Client: The target is a HIRAN domain-containing protein from Lentimicrobium saccharophilum.

Target sequence: MNRLEFLKQILAGFGGFWLAGKRAEAKPAEKPEPVSLGIMPVAGYRYYDGKKIENRIKPGDKARLKREPENKYDRDAIAVYIMGHKIGYIPRRHNPVIALMMDQQANVNATIAYVNKEEEEEGRVWVEVSV

Starting binder: MSTADLVRLLIRLAKRSGGRPEVAQVIVASAFNLAIGRTDDEEKRERIMDIVEEYVFRGKPPVEALEEILEVVESQ

Co-folded model of the target and the binder:
């Protein structure tokens, strides 16, 4: 693991998943490449509709983020949708940054990083958020 | 919005977040990824990595780390 990868891993936290063999090298892009804000689990996945469509969820699929500024439990709440189904939320440790960027109208994108089918609860579906 | 503009927003977020370490770490991580991903200068990348190492390993406060990252991003 080189210095850059090591620092990215430490800042992302321990106890997460490892994607080294699954993350293909990015090909050169003619446009500025998105910058990842992190790979994070979809919080609350088991309480929403993700399991109903899980067999159709693939790495690289686009997810839609929806701000919930009127959420009485968390002003920074961000719901995650895929294929029109709500599958959970952006975790609270990540959502202040992402909510700020969305509220400032930065171009925030979310894609499925992978599905951990061995995980039965939290950490089942992971998203990468970028700007 | 430029990389510098985004880092400035992250500095303001860090100052108002009340010192929660888990949020501060995500803020520093975000600034790091933005600066590293949008800087082609290897000396700048090494400077940014040095700053983050000071934060992670040597107790540099998160706002100070963010401000130093901004200085690198804005440097010629």
């Amino acid at each position: 693991m080189n210095r850059l990868e090591f620092l990215k891993q430490i800042l992302a936290g321990f106890g997460g998943f490892w994607l080294a063999g699954k993350r293909a090298e990015a090909k050169p892009a003619e446009k500025p490449e998105p910058v990842s804000l992190g790979i994070m689990p979809v919080a609350g996945y088991r309480y929403y509709d993700g399991k109903k469509i899980e067999n159709r969820i693939k790495p690289g699929d686009k997810a839609r983020l929806k701000r919930e500024p009127e959420n009485k439990y968390d002003r920074d709440a961000i719901a995650v949708y895929i294929m029109g189904h709500k599958i959970g939320y952006i975790p609270r440790r990540h959502n202040p940054v992402i909510a700020l960027m969305m509220d400032q109208q930065a171009n925030v994108n979310a894609t499925i990083a992978y599905v951990n089918k061995e995980e039965e609860e939290e950490g089942r579906v992971w998203v990468e958020v970028s700007v | 919005m430029s990389t510098a503009d985004l880092v400035r927003l992250l500095i303001r977020l860090a100052k108002r977040s009340g010192g929660r370490p888990e949020v501060a770490q995500v803020i520093v991580a975000s600034a790091f990824n933005l600066a590293i991903g949008r800087t082609d200068d290897e000396e700048k990348r090494e400077r940014i990595m040095d700053i983050v190492e000071e934060y992670v390993f040597r107790g540099k406060p998160p706002v100070e780390a963010l401000e130093e990252i901004l200085e690198v991003v804005e440097s010629q």

Consultant: Every structure and every gain, loss or tie here is a computational estimate, not a measurement.

Client: True or false: replacing the binder's L to I at position 10, G to T at position 37 and D to P at position 50 weakens binding.

Consultant: True, predicted binding is far weaker. The mutant has no reliable placement. Originally, L10 rests against the target's V97 and M101, G37 grazes its V35, and D50 forms a salt bridge with its R3. Proline removes that charge and may disrupt helix 3, but no replacement is isolated.

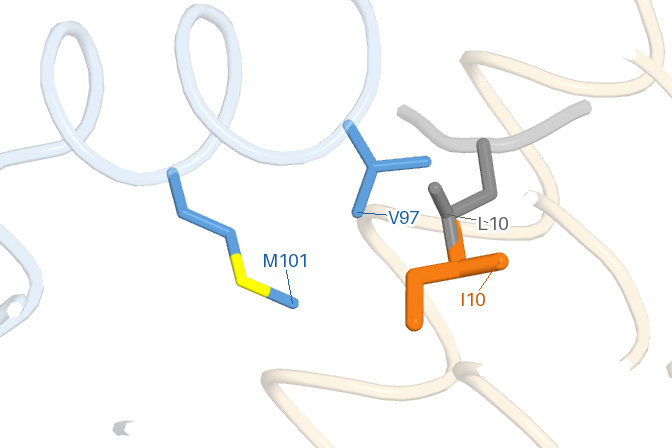
L to I at position 10 near target V97 and M101, with the old side chain gray, the new one orange and target residues blue. These views use one predicted model apiece and draw its polar contacts as dashes; the text follows the consensus of the predictions, so the two can differ.

Client: Is L to T at position 6 likely to be harmful?

Consultant: Yes, likely harmful. L6 lies against the target's M101, and with threonine the model cannot place the binder confidently. A shorter, polar side chain probably covers that methionine poorly.

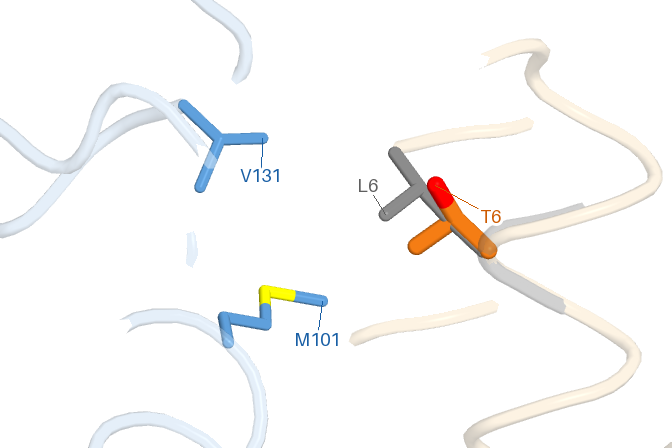
L to T at position 6, overlaid on the earlier pose, near target M101 and V131.

Client: Would I to L at position 27 hurt how the binder sticks?

Consultant: Yes, it's predicted to hurt badly. I27, in helix 2, meets the target's V97, while the mutant finds no convincing pose. Both side chains are equally large and greasy, so branching shape probably matters.

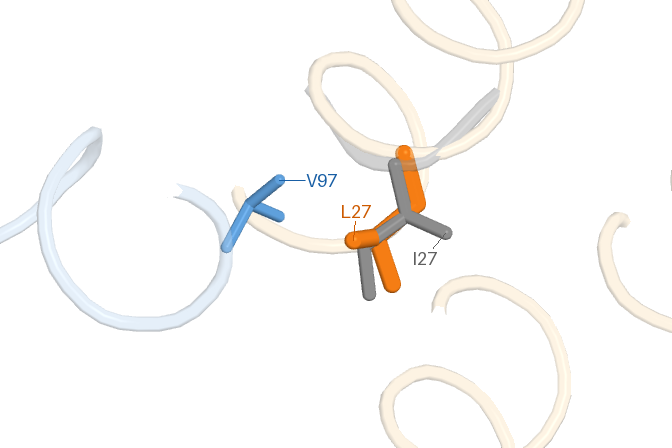
I to L at position 27 beside target V97.

Client: True or false: S to P at position 30, F to I at position 32 and M to I at position 49 make a weaker binder.

Consultant: True, much weaker in the model. No trustworthy arrangement emerges. In the starting design, still our reference, S30 skims the target's L37 and V97, F32 nestles among its L4, L7, K8 and L11, and M49 meets its R3, L4 and L7. Proline may kink helix 2 and the isoleucines may fit poorly; their effects cannot be separated.

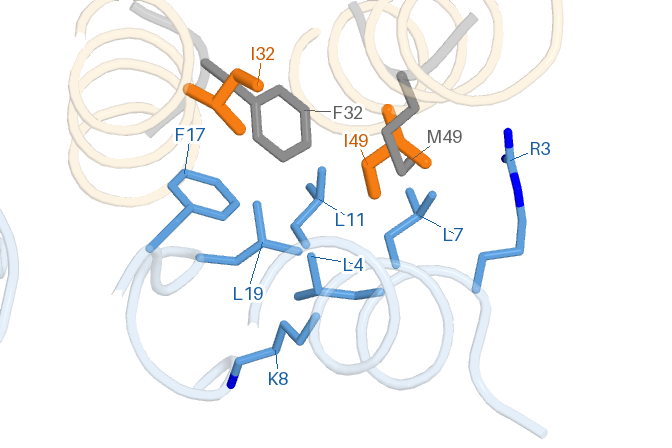
F to I at position 32 and M to I at position 49 near target R3, L4, L7, K8 and L11.

Client: Is E to D at position 22 likely to be harmful?

Consultant: No, likely beneficial, and this mutant becomes the reference. Either acid only brushes the target's R93, so the contacts don't explain the gain.

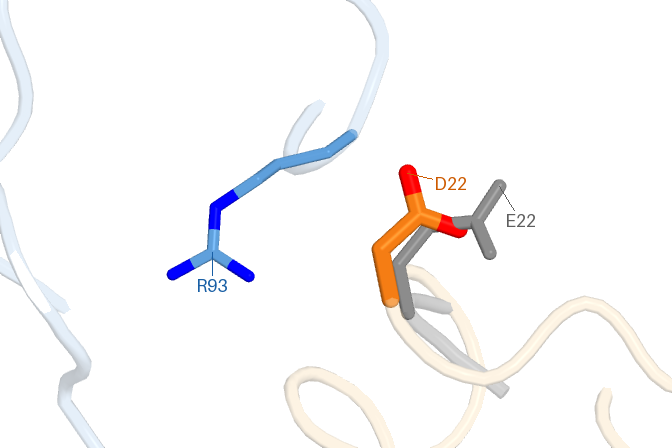
E to D at position 22 near target R93.

Client: Would F to L at position 32 hurt?

Consultant: Yes, a large loss is predicted. Without the ring against the target's L4, L7, K8 and L11, the docking becomes uncertain. Leucine, like isoleucine earlier, is hydrophobic but presumably too small for this patch.

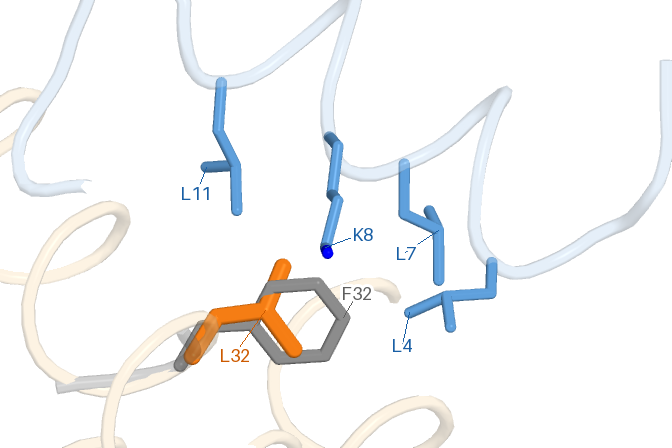
F to L at position 32, overlaid on the earlier pose, among target L4, L7, K8 and L11.

Client: True or false: F to W at position 57 weakens binding.

Consultant: False; predicted binding barely shifts, and the reference stays. F57 touches the target's F6 and I10, whereas tryptophan keeps only F6. The bigger ring seems to offer nothing extra.

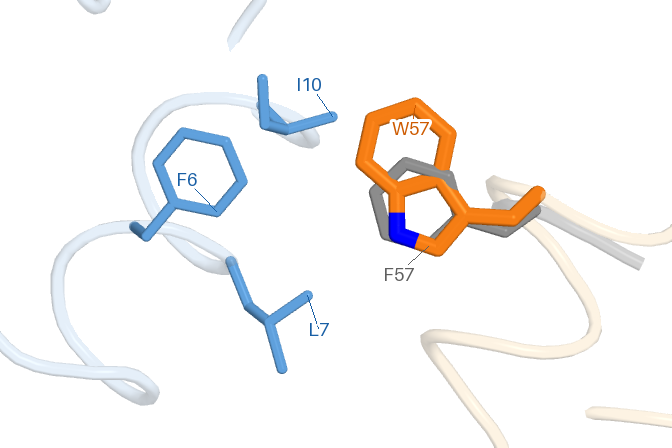
F to W at position 57 near target F6, L7 and I10.

Client: Is A to E at position 29 with N to R at position 33 likely to be harmful?

Consultant: No, likely very beneficial, so both enter the reference. E29 keeps alanine's contact with the target's L11 and adds A12. R33 preserves asparagine's hydrogen bond to the target's S36 backbone and adds packing against its L37 and K8, despite sharing K8's charge. Binder V52 also reaches target L7. Longer side chains may cover more surface, though neither earns the credit alone.

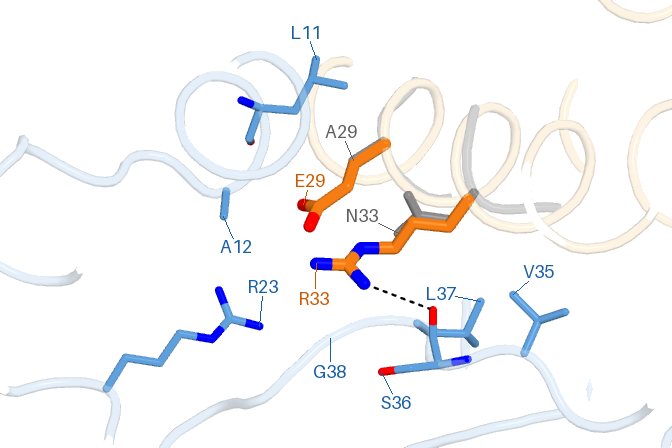
A to E at position 29 and N to R at position 33 near target L11, A12, S36 and L37.

Client: Would S to R at position 17, I to V at position 36 and V to L at position 56 hurt?

Consultant: No, they should help, actually, and all three join the reference. S17 has no lasting partner, but R17 forms a salt bridge with the target's D76. V36 still meets target L4, and L56 still meets I10 and L11. Binder S30 settles against target V97, while V52 loses target L7 and F57 loses F6. The new charge pair is a plausible but unisolated cause.

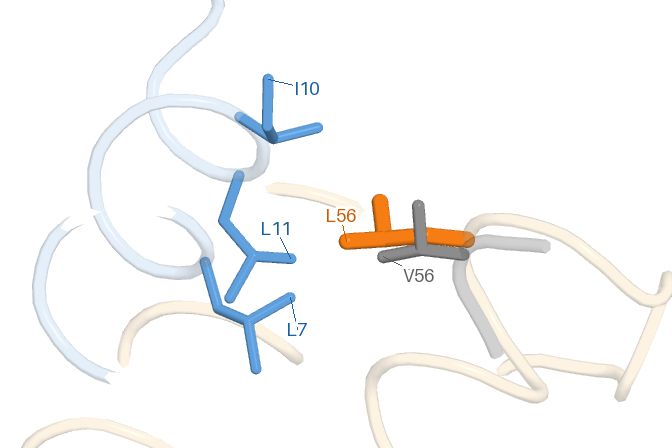
V to L at position 56 near target L7, I10 and L11.

Client: True or false: S to Y at position 30, R to L at position 33 and M to E at position 49 weaken binding.

Consultant: True, the computed loss is large. Y30 adds the target's L37 and I98 and a hydrogen bond to its H94. L33 gains target W18 but drops the S36 bond, and E49 pairs with target R3 but leaves L4. Meanwhile, binder L10 and I27 lose target V97, and V26 loses H94. Tyrosine may be wedging them away, although any of the replacements could contribute.

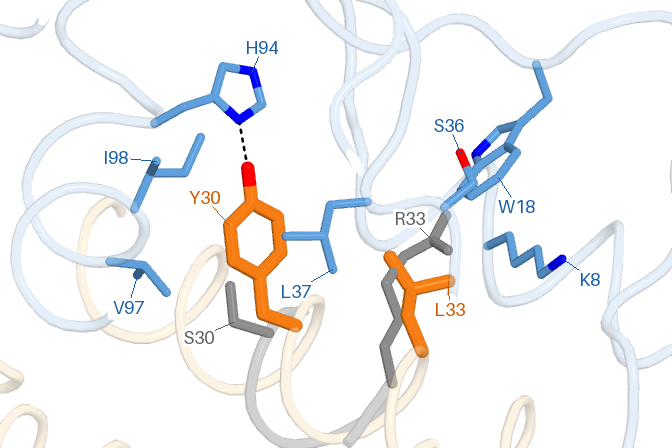
S to Y at position 30 and R to L at position 33 near target S36, L37, H94 and V97.

Client: Is M to K at position 49 likely to be harmful?

Consultant: No, likely neutral, so the reference stands. The pose shifts: lysine meets the target's F14 instead of R3, L4 and L7, and binder Q25 loses its backbone bonds to target I10 and L11. The contacts don't explain the tie.

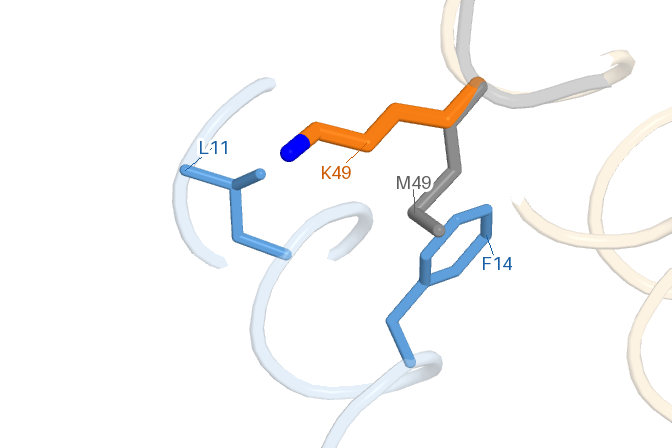
M to K at position 49 near target L11 and F14, with the old binder overlaid on the new pose.

Client: Would R to Y at position 33, V to A at position 36 and R to M at position 38 hurt?

Consultant: Yes, they're predicted to hurt greatly. Y33 still touches the target's K8 and L37 but loses the S36 bond, and A36 hardly reaches its L4. M38 gives up arginine's contact with target V35 and its bond to the V131 backbone. The combined loss of grip may be responsible.

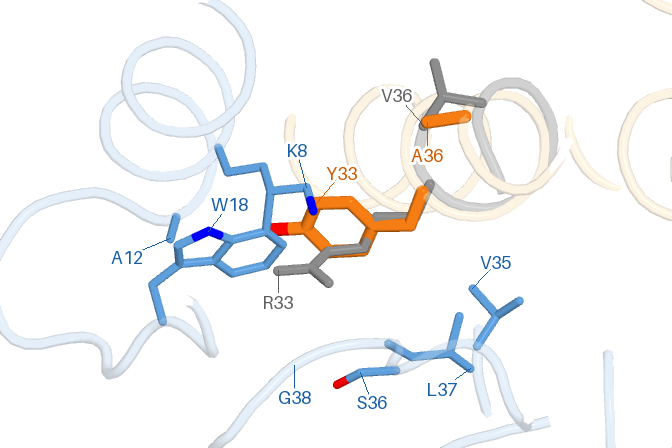
R to Y at position 33 and V to A at position 36 near target K8, S36 and L37.

Client: True or false: Q to E at position 25 weakens binding.

Consultant: True, the prediction is weaker. Q25 hydrogen-bonds to the backbone of the target's I10 and L11, which glutamate only skims, probably because it cannot donate a hydrogen to a carbonyl. Binder V26 and I27 also lose target H94 and V97.

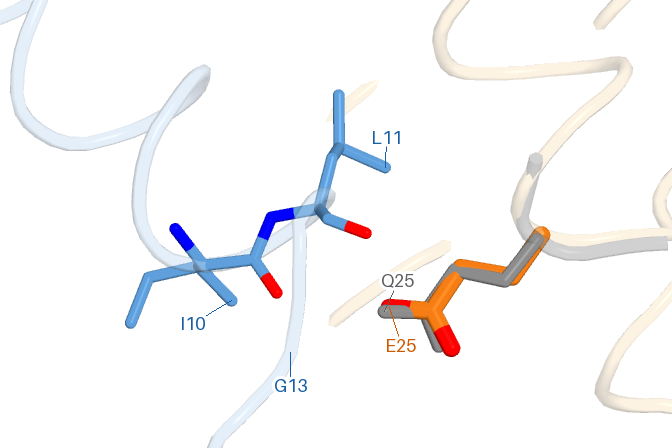
Q to E at position 25 near target I10, L11 and G13.

Client: Is E to R at position 43 likely to be harmful?

Consultant: No, likely neutral, and it isn't kept. Neither side chain has a steady target partner, which may explain why charge reversal is tolerated. Contacts elsewhere come and go without a net effect.

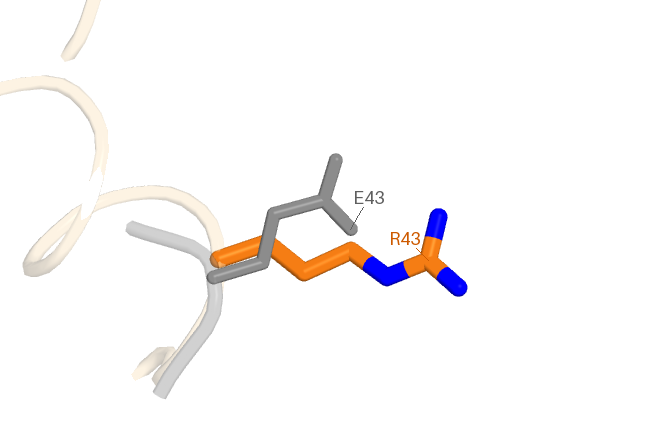
E to R at position 43, with no target residue close enough to draw.

Client: Would R to A at position 38 hurt?

Consultant: No, likely no real effect, and the reference keeps arginine. Alanine abandons the target's V35 and V131, so those contacts appear dispensable. That points toward positions 33 and 36 in the earlier mutant carrying M38.

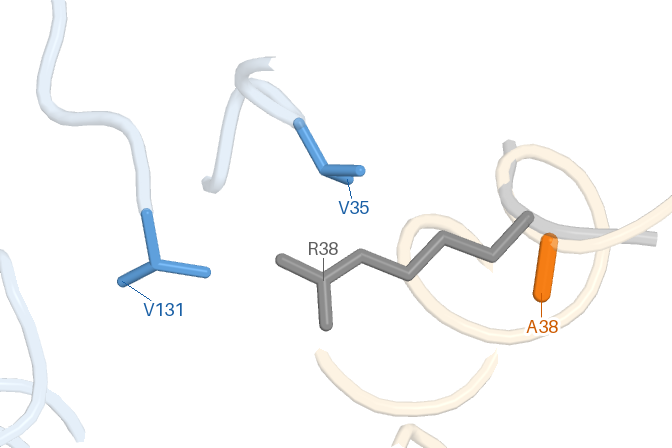
R to A at position 38 near target V35 and V131.

Client: True or false: Q to R at position 25 with E to R at position 46 weakens binding.

Consultant: False; modelled binding hardly moves, and neither is kept. R25 loses the bond to the target's I10 but retains the one to L11, consistent with a donor suiting this spot. Position 46 only grazes target R3 either way.

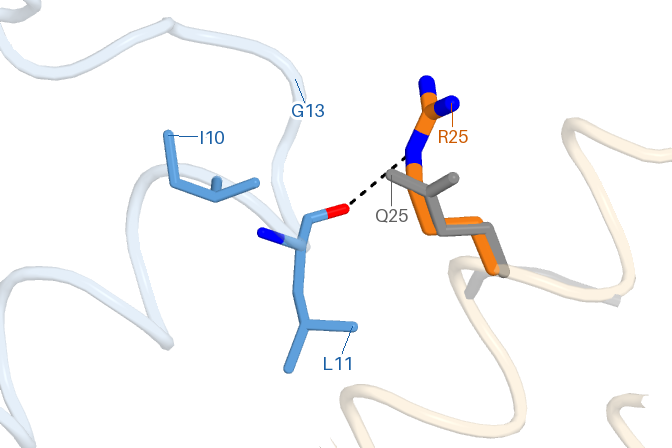
Q to R at position 25 near target I10, L11 and G13.

Client: Is E to D at position 29 likely to be harmful?

Consultant: No, likely neutral, leaving the reference unchanged. The shorter acid leaves the target's L11 and A12 and just brushes I10. Glutamate's packing seems optional, hinting that R33 matters more in their joint gain.

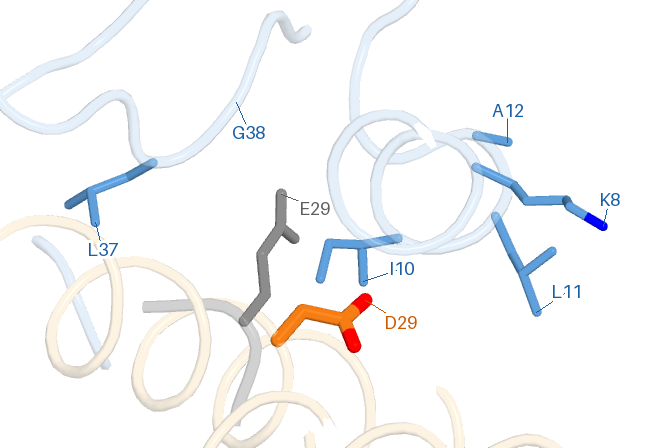
E to D at position 29 near target I10, L11 and A12.

Client: Would R to K at position 17 with L to A at position 34 hurt?

Consultant: Yes, they're predicted to hurt a lot. Though still positive, K17 lies against the target's P96 instead of pairing with D76. A34 loses leucine's contact with target L37 and scarcely reaches V35. Binder Q25 also loses both backbone bonds. Either replacement could be responsible.

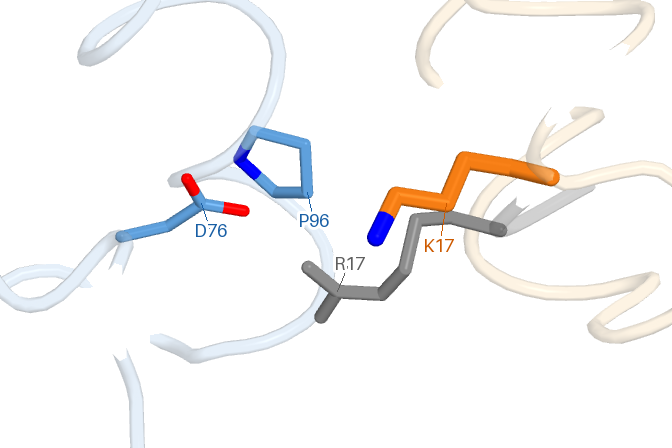
R to K at position 17 near target D76 and P96.

Client: Which design is best overall?

Consultant: The reference carrying R17, D22, E29, R33, V36 and L56. It is predicted to bind far better than the start, with a confidently modelled interface.

Final binder: MSTADLVRLLIRLAKRRGGRPDVAQVIVESAFRLAVGRTDDEEKRERIMDIVEEYLFRGKPPVEALEEILEVVESQ

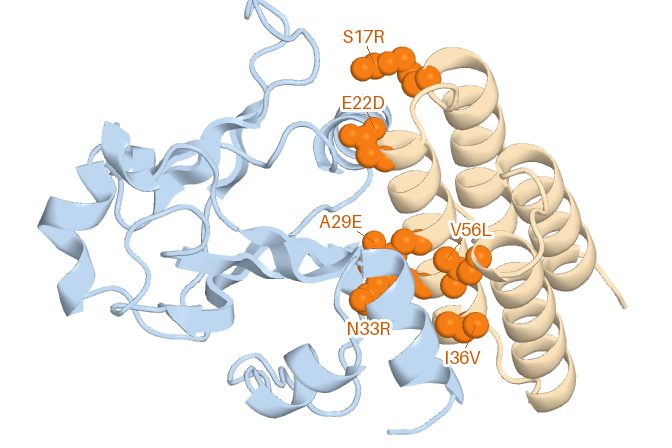
The final complex, with the target pale blue, the binder pale orange and side chains differing from the start as orange spheres.

Client: What does this target want from a binder?

Consultant: The predictions favor well-fitted hydrophobic side chains on two helical patches. Binder L6, L10, L13 and I27 cover the target's P96, V97, L100 and M101, while the aromatic F32, supported by V36 and L56, covers the stretch from target L4 to L11. Single replacements make the strongest case for L6, I27 and F32.

They also favor a hydrogen-bond donor at binder position 25 and, for unclear reasons, aspartate at 22. Support for R17 reaching target D76, R33 bonding to the S36 backbone and L34 against V35 and L37 comes only from combined replacements. Binder positions 29, 38, 43, 49 and 57 each tolerate an alternative.

Avoid threonine at 6, leucine at 27, a smaller side chain at 32 and glutamate at 25. Helical prolines and bulk at 30 are suspect too, though they appear only alongside other replacements.